A nanobody against a winged helix-turn-helix protein from Sulfuricurvum

The target, a winged helix-turn-helix domain-containing protein from an unclassified Sulfuricurvum (possibly one domain of it): MTPTTKRTGMVQTVLEWLKSGREITALEAARMWDELNLRNKISILRADGWPIHSREEKHNGKVFKVYFLDGCKNA

The starting nanobody: QVQLVESGGGLAQAGGSLRLSCAASGRTSSITSYAWFRQPPGKEREFVAAGIIKYGITYYADSVKGRFTISRDNAKNTVYLQMNSLKPEDTAVYYCAALSRSTYSGNNYWNYWGQGTQVTVSS

Computed backbone of the complex, before any changes:
């Protein structure tokens, strides 16, 4: 039996969140995980080939990016 | 500079099978993942399946899981979509897409698209 390799870092946390069909913003990452550099984690995942897209949303005159993994949206 | 060309579309009966091919040419060494999308009549383009080259990981839209399989022949730079247990709802133009690390723009959208191939499934 091969030991299960667990990825306990923030990169894996972000990946599992996105694989579940959820979206993520910098504000949410800060609130949920104290992650202040979400863009770095997204960049690592993109370099590995994960098709993480982003869109801009405007709310109350402020623009922020929303990241998501294509094909994993909740039904 | 990557070109994608789909083939293998056509007419199928419900319950039948088709295999789509997507031949990639040009500067393909920077491609990190492939996907299939489809656009049903009168609807927006939707995701079907993707494969991530580095890890050999595949994932699928819920509507096609267990029926469709994405695969890749690295030696031929060709991606396939095996479509089994076809339903009339699978009728669409199917597009191959590729993502290249060398063209990241911060939005990381699929960089290259094929022209599409029509799949029609009759009841």
């Amino acid at each position: 039996m091969t030991p299960t390799t667990k990825r306990t870092g923030m990169v894996q946390t972000v990946l599992e969140w996105l694989k579940s069909g959820r979206e993520i913003t910098a504000l949410e990452a800060a609130r949920m995980w104290d992650e202040l550099n979400l863009r770095n984690k997204i960049s690592i995942l993109r370099a590995d080939g994960w098709p993480i897209h982003s869109r801009e949303e405007k709310h109350n005159g402020k623009v922020f990016k929303v990241y998501f993994l294509d094909g994993c949206k909740n039904a | 500079q990557v070109q994608l060309v789909e083939s293998g579309g056509g007419l199928a009966q419900a319950g039948g099978s088709l295999r789509l091919s997507c031949a990639a040419s040009g500067r393909t060494s920077s491609i990190t993942s492939y996907a299939w999308f489809r656009q049903p009549p009168g609807k927006e383009r939707e995701f079907v399946a993707a494969g991530i080259i580095k890890y050999g990981i595949t994932y699928y839209a819920d509507s096609v899981k267990g029926r469709f399989t994405i695969s890749r022949d690295n030696a031929k730079n060709t991606v396939y979509l095996q479509m089994n247990s076809l339903k009339p709802e699978d009728t669409a133009v199917y597009y191959c897409a590729a993502l290249s690390r060398s063209t990241y723009s911060g939005n990381n959208y699929w960089n290259y698209w094929g022209q599409g191939t029509q799949v029609t499934v009759s009841s």

Residues are numbered sequentially along each chain, not by an antibody scheme. All structures here were predicted, and every gain or loss in binding was computed from them rather than measured.

The site ran from helical R46, A47 and D48 through the G49, W50, P51 loop into a strand carrying I52, H53 and S54, and took in L69 and the loop from D70 to K73. The starting nanobody's CDR1 touched G49, its CDR2 stretched from D48 and W50 across to C72, and its CDR3 covered R46, P51, H53, S54 and D70.

The first variant, S100->A + N107->G + N108->T in CDR3, ranked worse than the start. S100 had no stable contact, but N107 had hydrogen bonded to target S54, and N108 had lain against R46 while bonding to the W50 backbone. The variant could not be placed reliably, so the loss of those amides is only a possible cause.

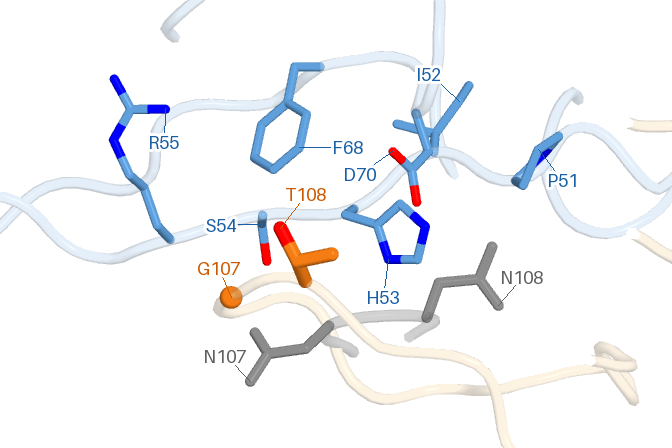
N108->T and N107->G overlaid on the earlier pose near target P51 through S54, with old side chains gray, new ones orange and target residues blue. The close-ups each come from a single predicted structure, whose polar contacts are dashed; the description keeps to bonds found in a majority of the models.

I52->Y + Y55->I + G106->H was also inferior by the score. Binder I52 had rested on target G49 and W50, Y55 on D48, and the G106 backbone had bonded to R46. No dependable pose emerged, though rings at 52 and 106 may have crowded these close approaches.

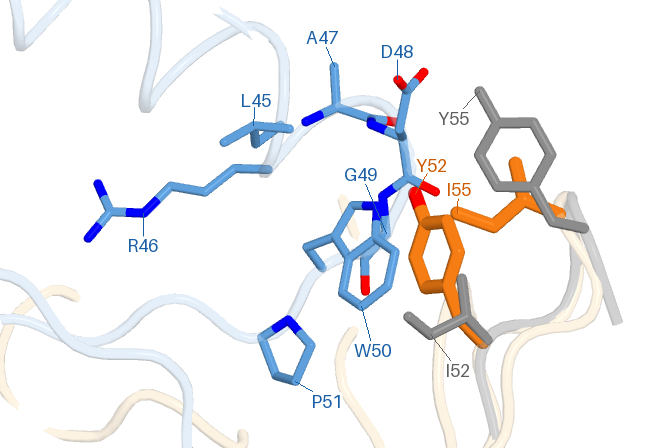
I52->Y and Y55->I overlaid on the earlier pose near target D48, G49 and W50.

T32->L + N108->Y ranked better and became the working design. In CDR1, threonine had only grazed target G49, whereas leucine settled against it, plausibly because glycine leaves backbone exposed for an aliphatic side chain to cover. Y108 gave up the asparagine's contacts with R46 and W50 and found no steady replacement. The contacts pointed toward leucine, but neither change was tested alone.

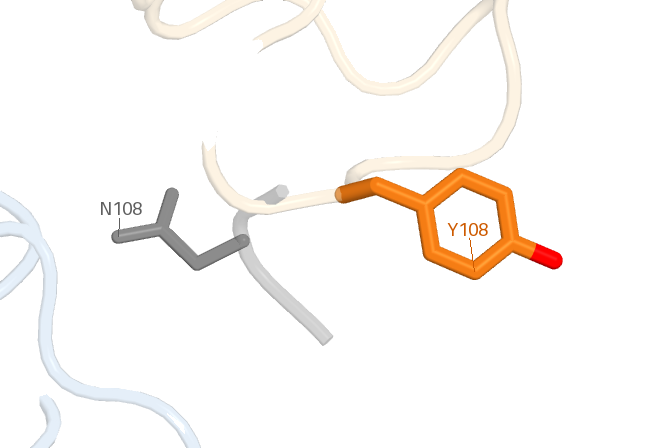
N108->Y, with the old binder overlaid on the new pose and no target residue near enough to draw.

L32->Y + S33->Y + L99->I was expected to hurt badly. All three original residues met target G49, S33 through a backbone hydrogen bond and CDR3's L99 while also touching P51. The new arrangement was uncertain, but adjacent tyrosines may have been too bulky there.

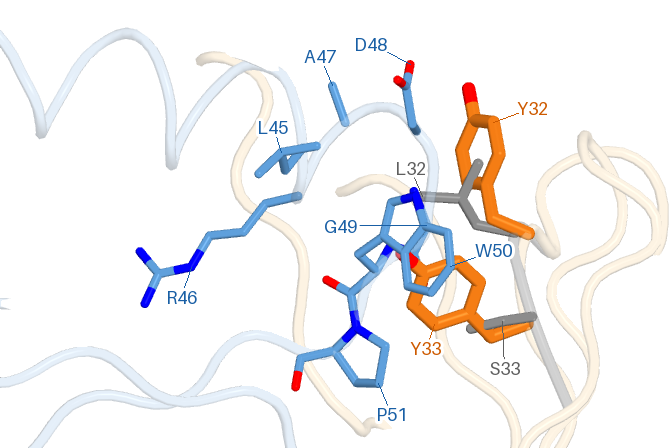
L32->Y and S33->Y overlaid on the earlier pose around target G49.

Y55->L + Y109->S scored about level with the working design and was not kept. Leucine lost the tyrosine's hydrogen bond to target D48 but lay against D48 and W50. Serine only brushed H53, where Y109 had covered target P51, I52 and H53 and bonded to the I52 backbone. Binder Y59 also lost touch with G71. The contacts do not explain why so much loss cost so little.

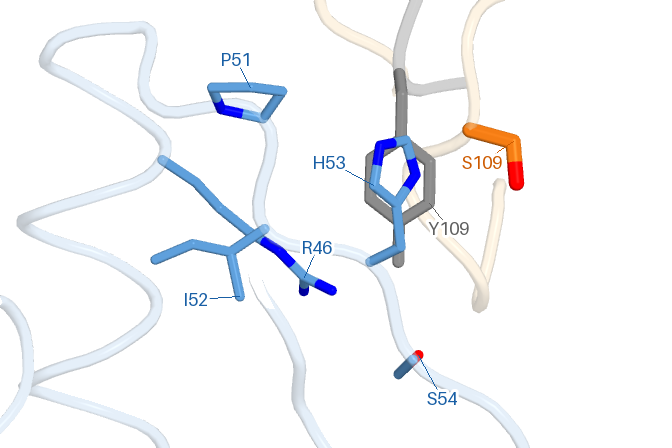
Y109->S beside target P51, I52 and H53.

K54->P + Y55->E + L99->F was computed to be strongly unfavorable, and its pose was unresolved. It removed the salt bridge from binder K54 to target D48 and replaced D48's hydrogen-bonding partner, Y55, with a like charge. Repulsion is a reasonable suspicion, though proline could have distorted CDR2 and phenylalanine crowded G49 and P51.

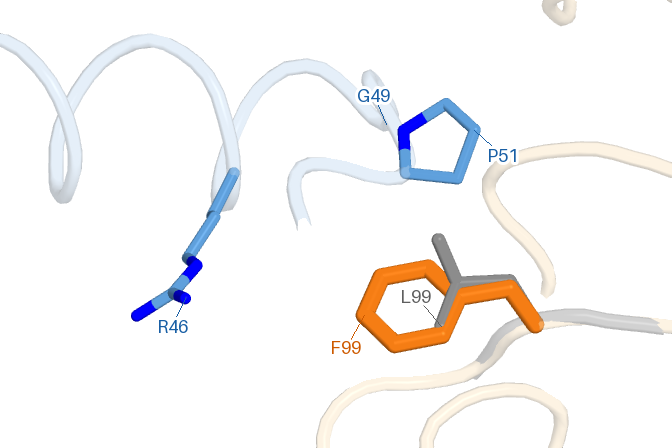
L99->F overlaid on the earlier pose near target R46, G49 and P51.

With L32->F + L99->M, the nanobody was expected to be a much weaker binder. Both leucines had sat against target G49, and their replacements yielded no trustworthy pose. Since both stayed hydrophobic, shape may have mattered more than greasiness.

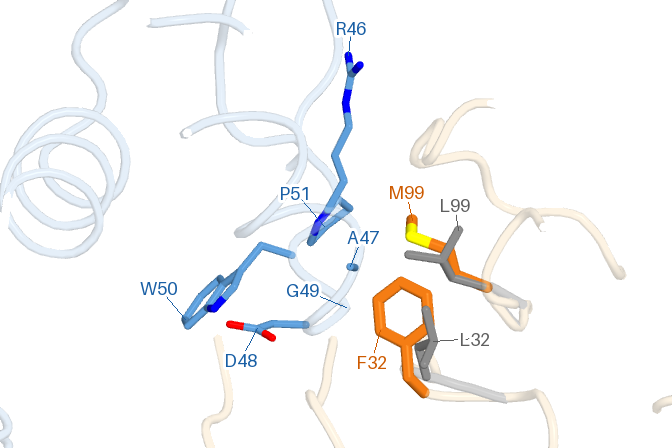
L32->F and L99->M overlaid on the earlier pose around target G49 and P51.

In CDR2, I57->M + Y59->W ranked far worse. I57 had leaned on target W50, while Y59 lay along G71 and C72 and bonded to the D70 backbone. The model could not settle this complex, but an indole would be unlikely to reproduce the tyrosine's bonding geometry.

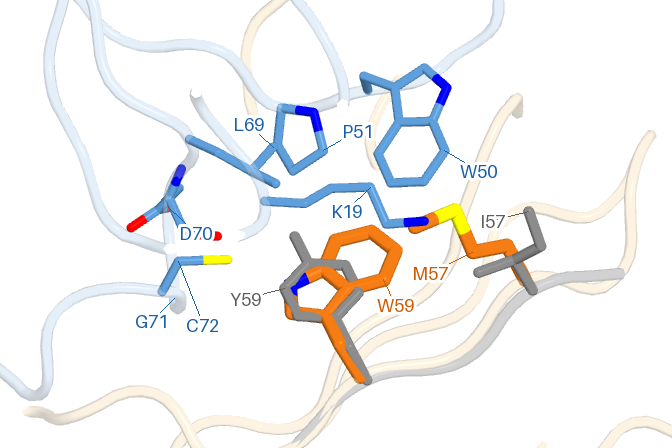
Y59->W and I57->M overlaid on the earlier pose near target W50 and L69 through C72.

L32->Y + Y109->W + W110->Y was inferior by the score, again without a reliable pose. Besides altering the contacts with target G49 and the P51 to H53 stretch, it removed W110, which had covered P51 and hydrogen bonded to D70. Tyrosine may not serve both roles.

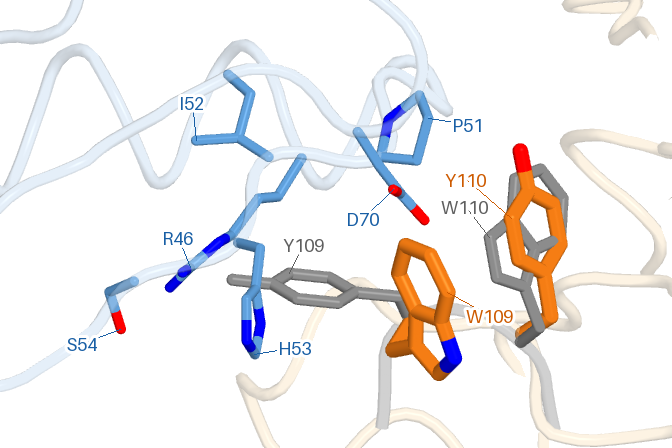
Y109->W and W110->Y overlaid on the earlier pose near target P51, H53 and D70.

S33->V + L99->K was expected to hurt severely. Valine lacks the hydroxyl that presumably bonded to the target's G49 backbone, and lysine brought a charge to where leucine had covered G49 and P51. With no credible pose, either could have been responsible.

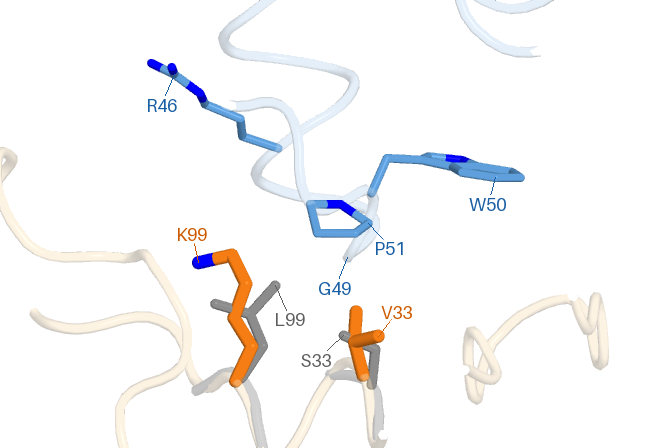
L99->K and S33->V overlaid on the earlier pose near target G49 and P51.

K54->R + I57->V ranked far worse and could not be positioned with confidence. The old residues had paired with target D48 and rested on W50, respectively. Both changes were conservative, and the contacts offer no explanation.

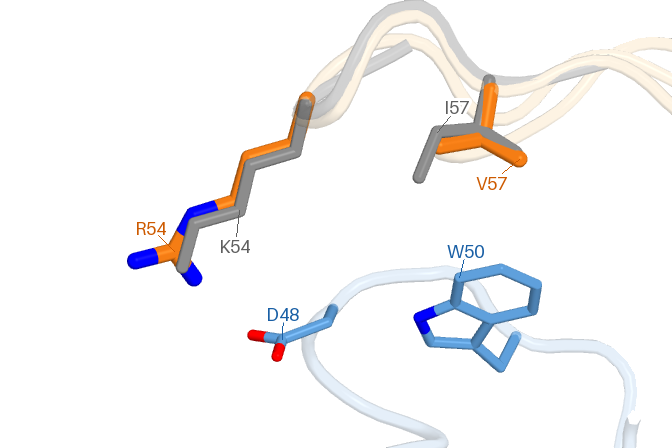
K54->R and I57->V overlaid on the earlier pose beside target D48 and W50.

K54->R + Y55->M + Y109->S was computed to be unfavorable. Arginine kept the salt bridge to target D48 but not the lysine's close packing, and methionine touched D48 without hydrogen bonding. S109 again only skimmed H53, and Y59 slipped off G71. As S109 had been tolerated alongside L55, the looser hold around D48 may have made the difference.

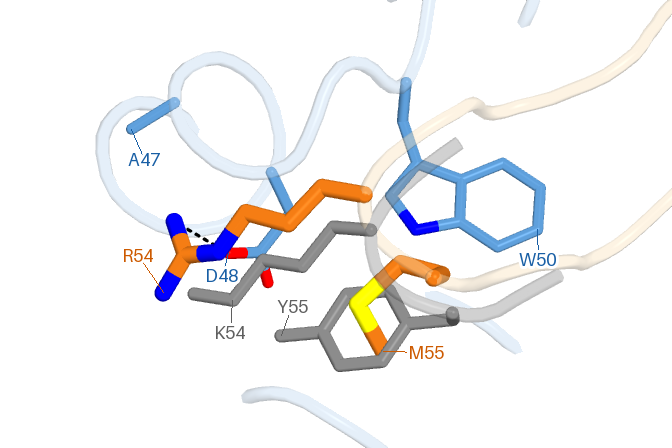
Y55->M and K54->R beside target A47, D48 and W50.

Y59->H + Y109->S was far inferior by the score and had no convincing pose. Given the earlier tolerance of S109, suspicion fell on histidine, perhaps too short to reach the target's D70 backbone while covering G71 and C72. The two losses may also have compounded.

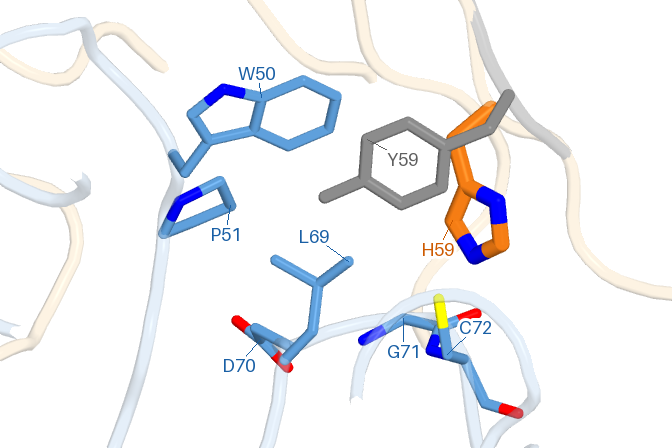
Y59->H overlaid on the earlier pose near target D70, G71 and C72.

K54->R + Y108->G + Y109->R was expected to be a much stronger binder and became the working design. R54 both lay against target D48 and formed the salt bridge. Where Y108 had lacked a steady partner, glycine made a backbone hydrogen bond to H53. R109 gave up target P51 and I52 but rested on H53 and bonded to the S54 backbone. Elsewhere, Y59 reached L69 and the N107 backbone bonded to R46. Glycine's flexibility may have let CDR3 settle along the strand, although the gain belongs to the set. Evidently arginine at 54 was not harmful in every context.

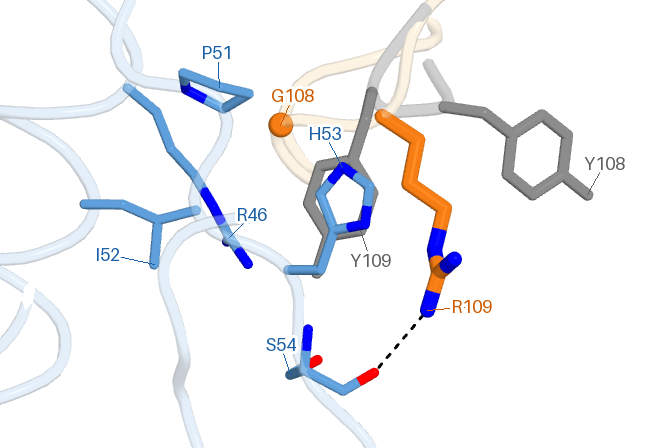
Y109->R and Y108->G beside target I52, H53 and S54.

N107->F + G108->E was computed to be highly unfavorable. Phenylalanine leaned on target R46 but lost the backbone bond to it, and glutamate lost the bond to H53, only grazing H53 and S54. R109 also left H53, and L99 left G49, suggesting that the larger side chains had displaced the loop.

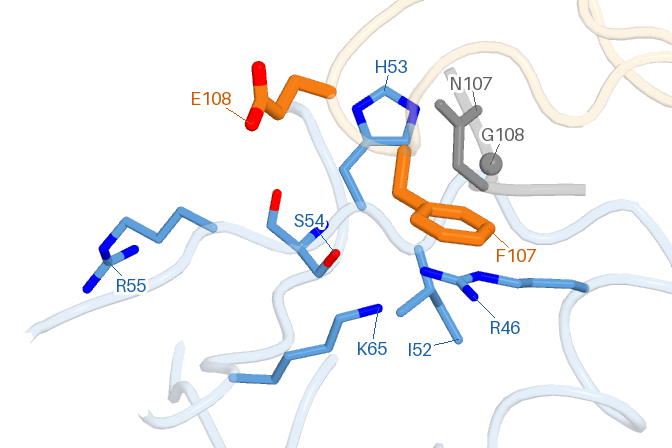
G108->E and N107->F near target R46, H53 and S54, with the old binder overlaid on the new pose.

I57->V + L99->I made essentially no difference to the score and was not adopted. Valine still touched target W50, and isoleucine kept P51 while losing G49. Both changes had appeared in heavy losses earlier, so those losses probably depended on accompanying changes or the background.

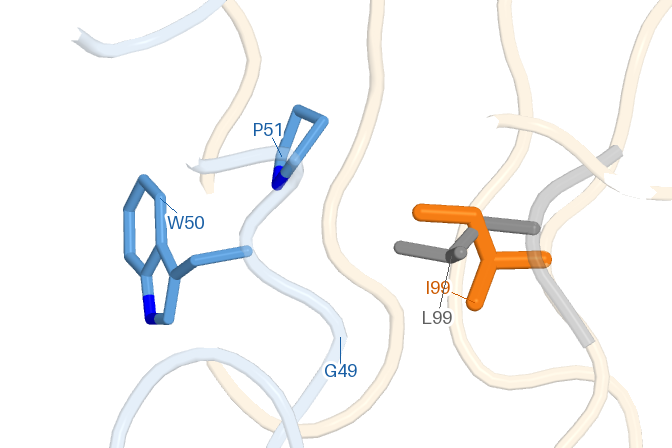
L99->I beside target G49, W50 and P51.

L32->F + Y59->T ranked far worse, with no reliable placement. Phenylalanine replaced the leucine on target G49, and threonine was probably too small to span L69, G71 and C72 and bond to D70 as tyrosine had.

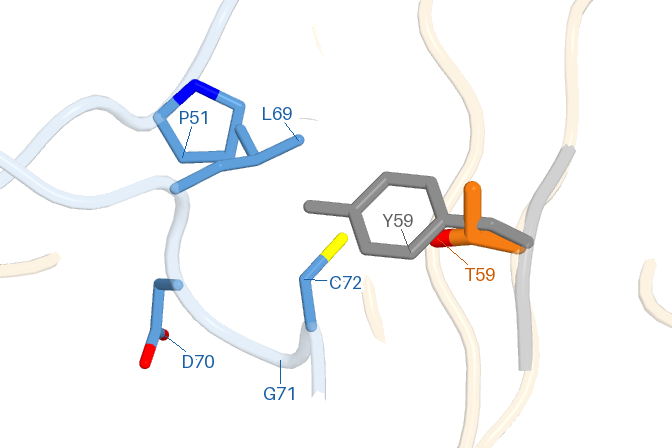
Y59->T overlaid on the earlier pose near target L69 through C72.

The best design overall carried T32->L + K54->R + N108->G + Y109->R. It ranked far better than the start, with a moderately confident predicted interface in which framework F47 and D62 also touched target G71 and K73.

Its sequence: QVQLVESGGGLAQAGGSLRLSCAASGRTSSILSYAWFRQPPGKEREFVAAGIIRYGITYYADSVKGRFTISRDNAKNTVYLQMNSLKPEDTAVYYCAALSRSTYSGNGRWNYWGQGTQVTVSS

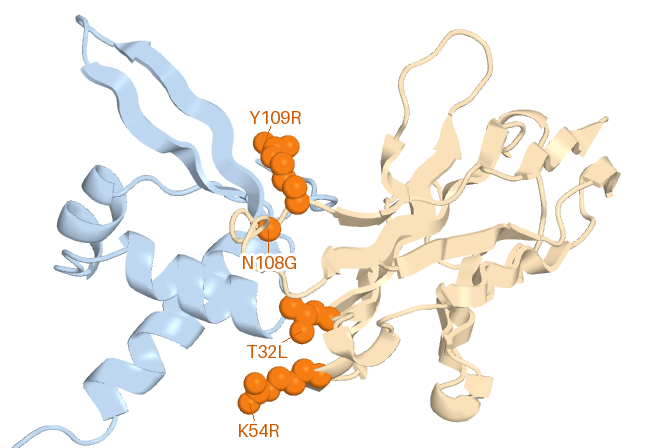
The whole final complex, with the target pale blue, the binder pale orange and side chains that differ from the start as orange spheres.

The predictions favored a close, mostly aliphatic cover over target G49, W50 and P51, supplied by binder L32, I52, I57 and L99, with S33 bonding to the backbone. Valine at 57 and isoleucine at 99 were tolerated together. Target D48 suited a positive side chain at binder 54 and tyrosine at 55, where leucine also appeared acceptable. The L69 to C72 stretch favored Y59, every replacement of which came in a much poorer variant, and W110 linked P51 with D70. In CDR3, the best arrangement had backbone bonds from 106 and 107 to target R46, glycine at 108 against H53, and arginine at 109 reaching S54.

The predictions argued against aromatics at binder 32 and 33, charge at 99, an acid facing target D48, and bulky residues at 107 and 108 together. Because changes always came in groups, these are preferences inferred from combinations.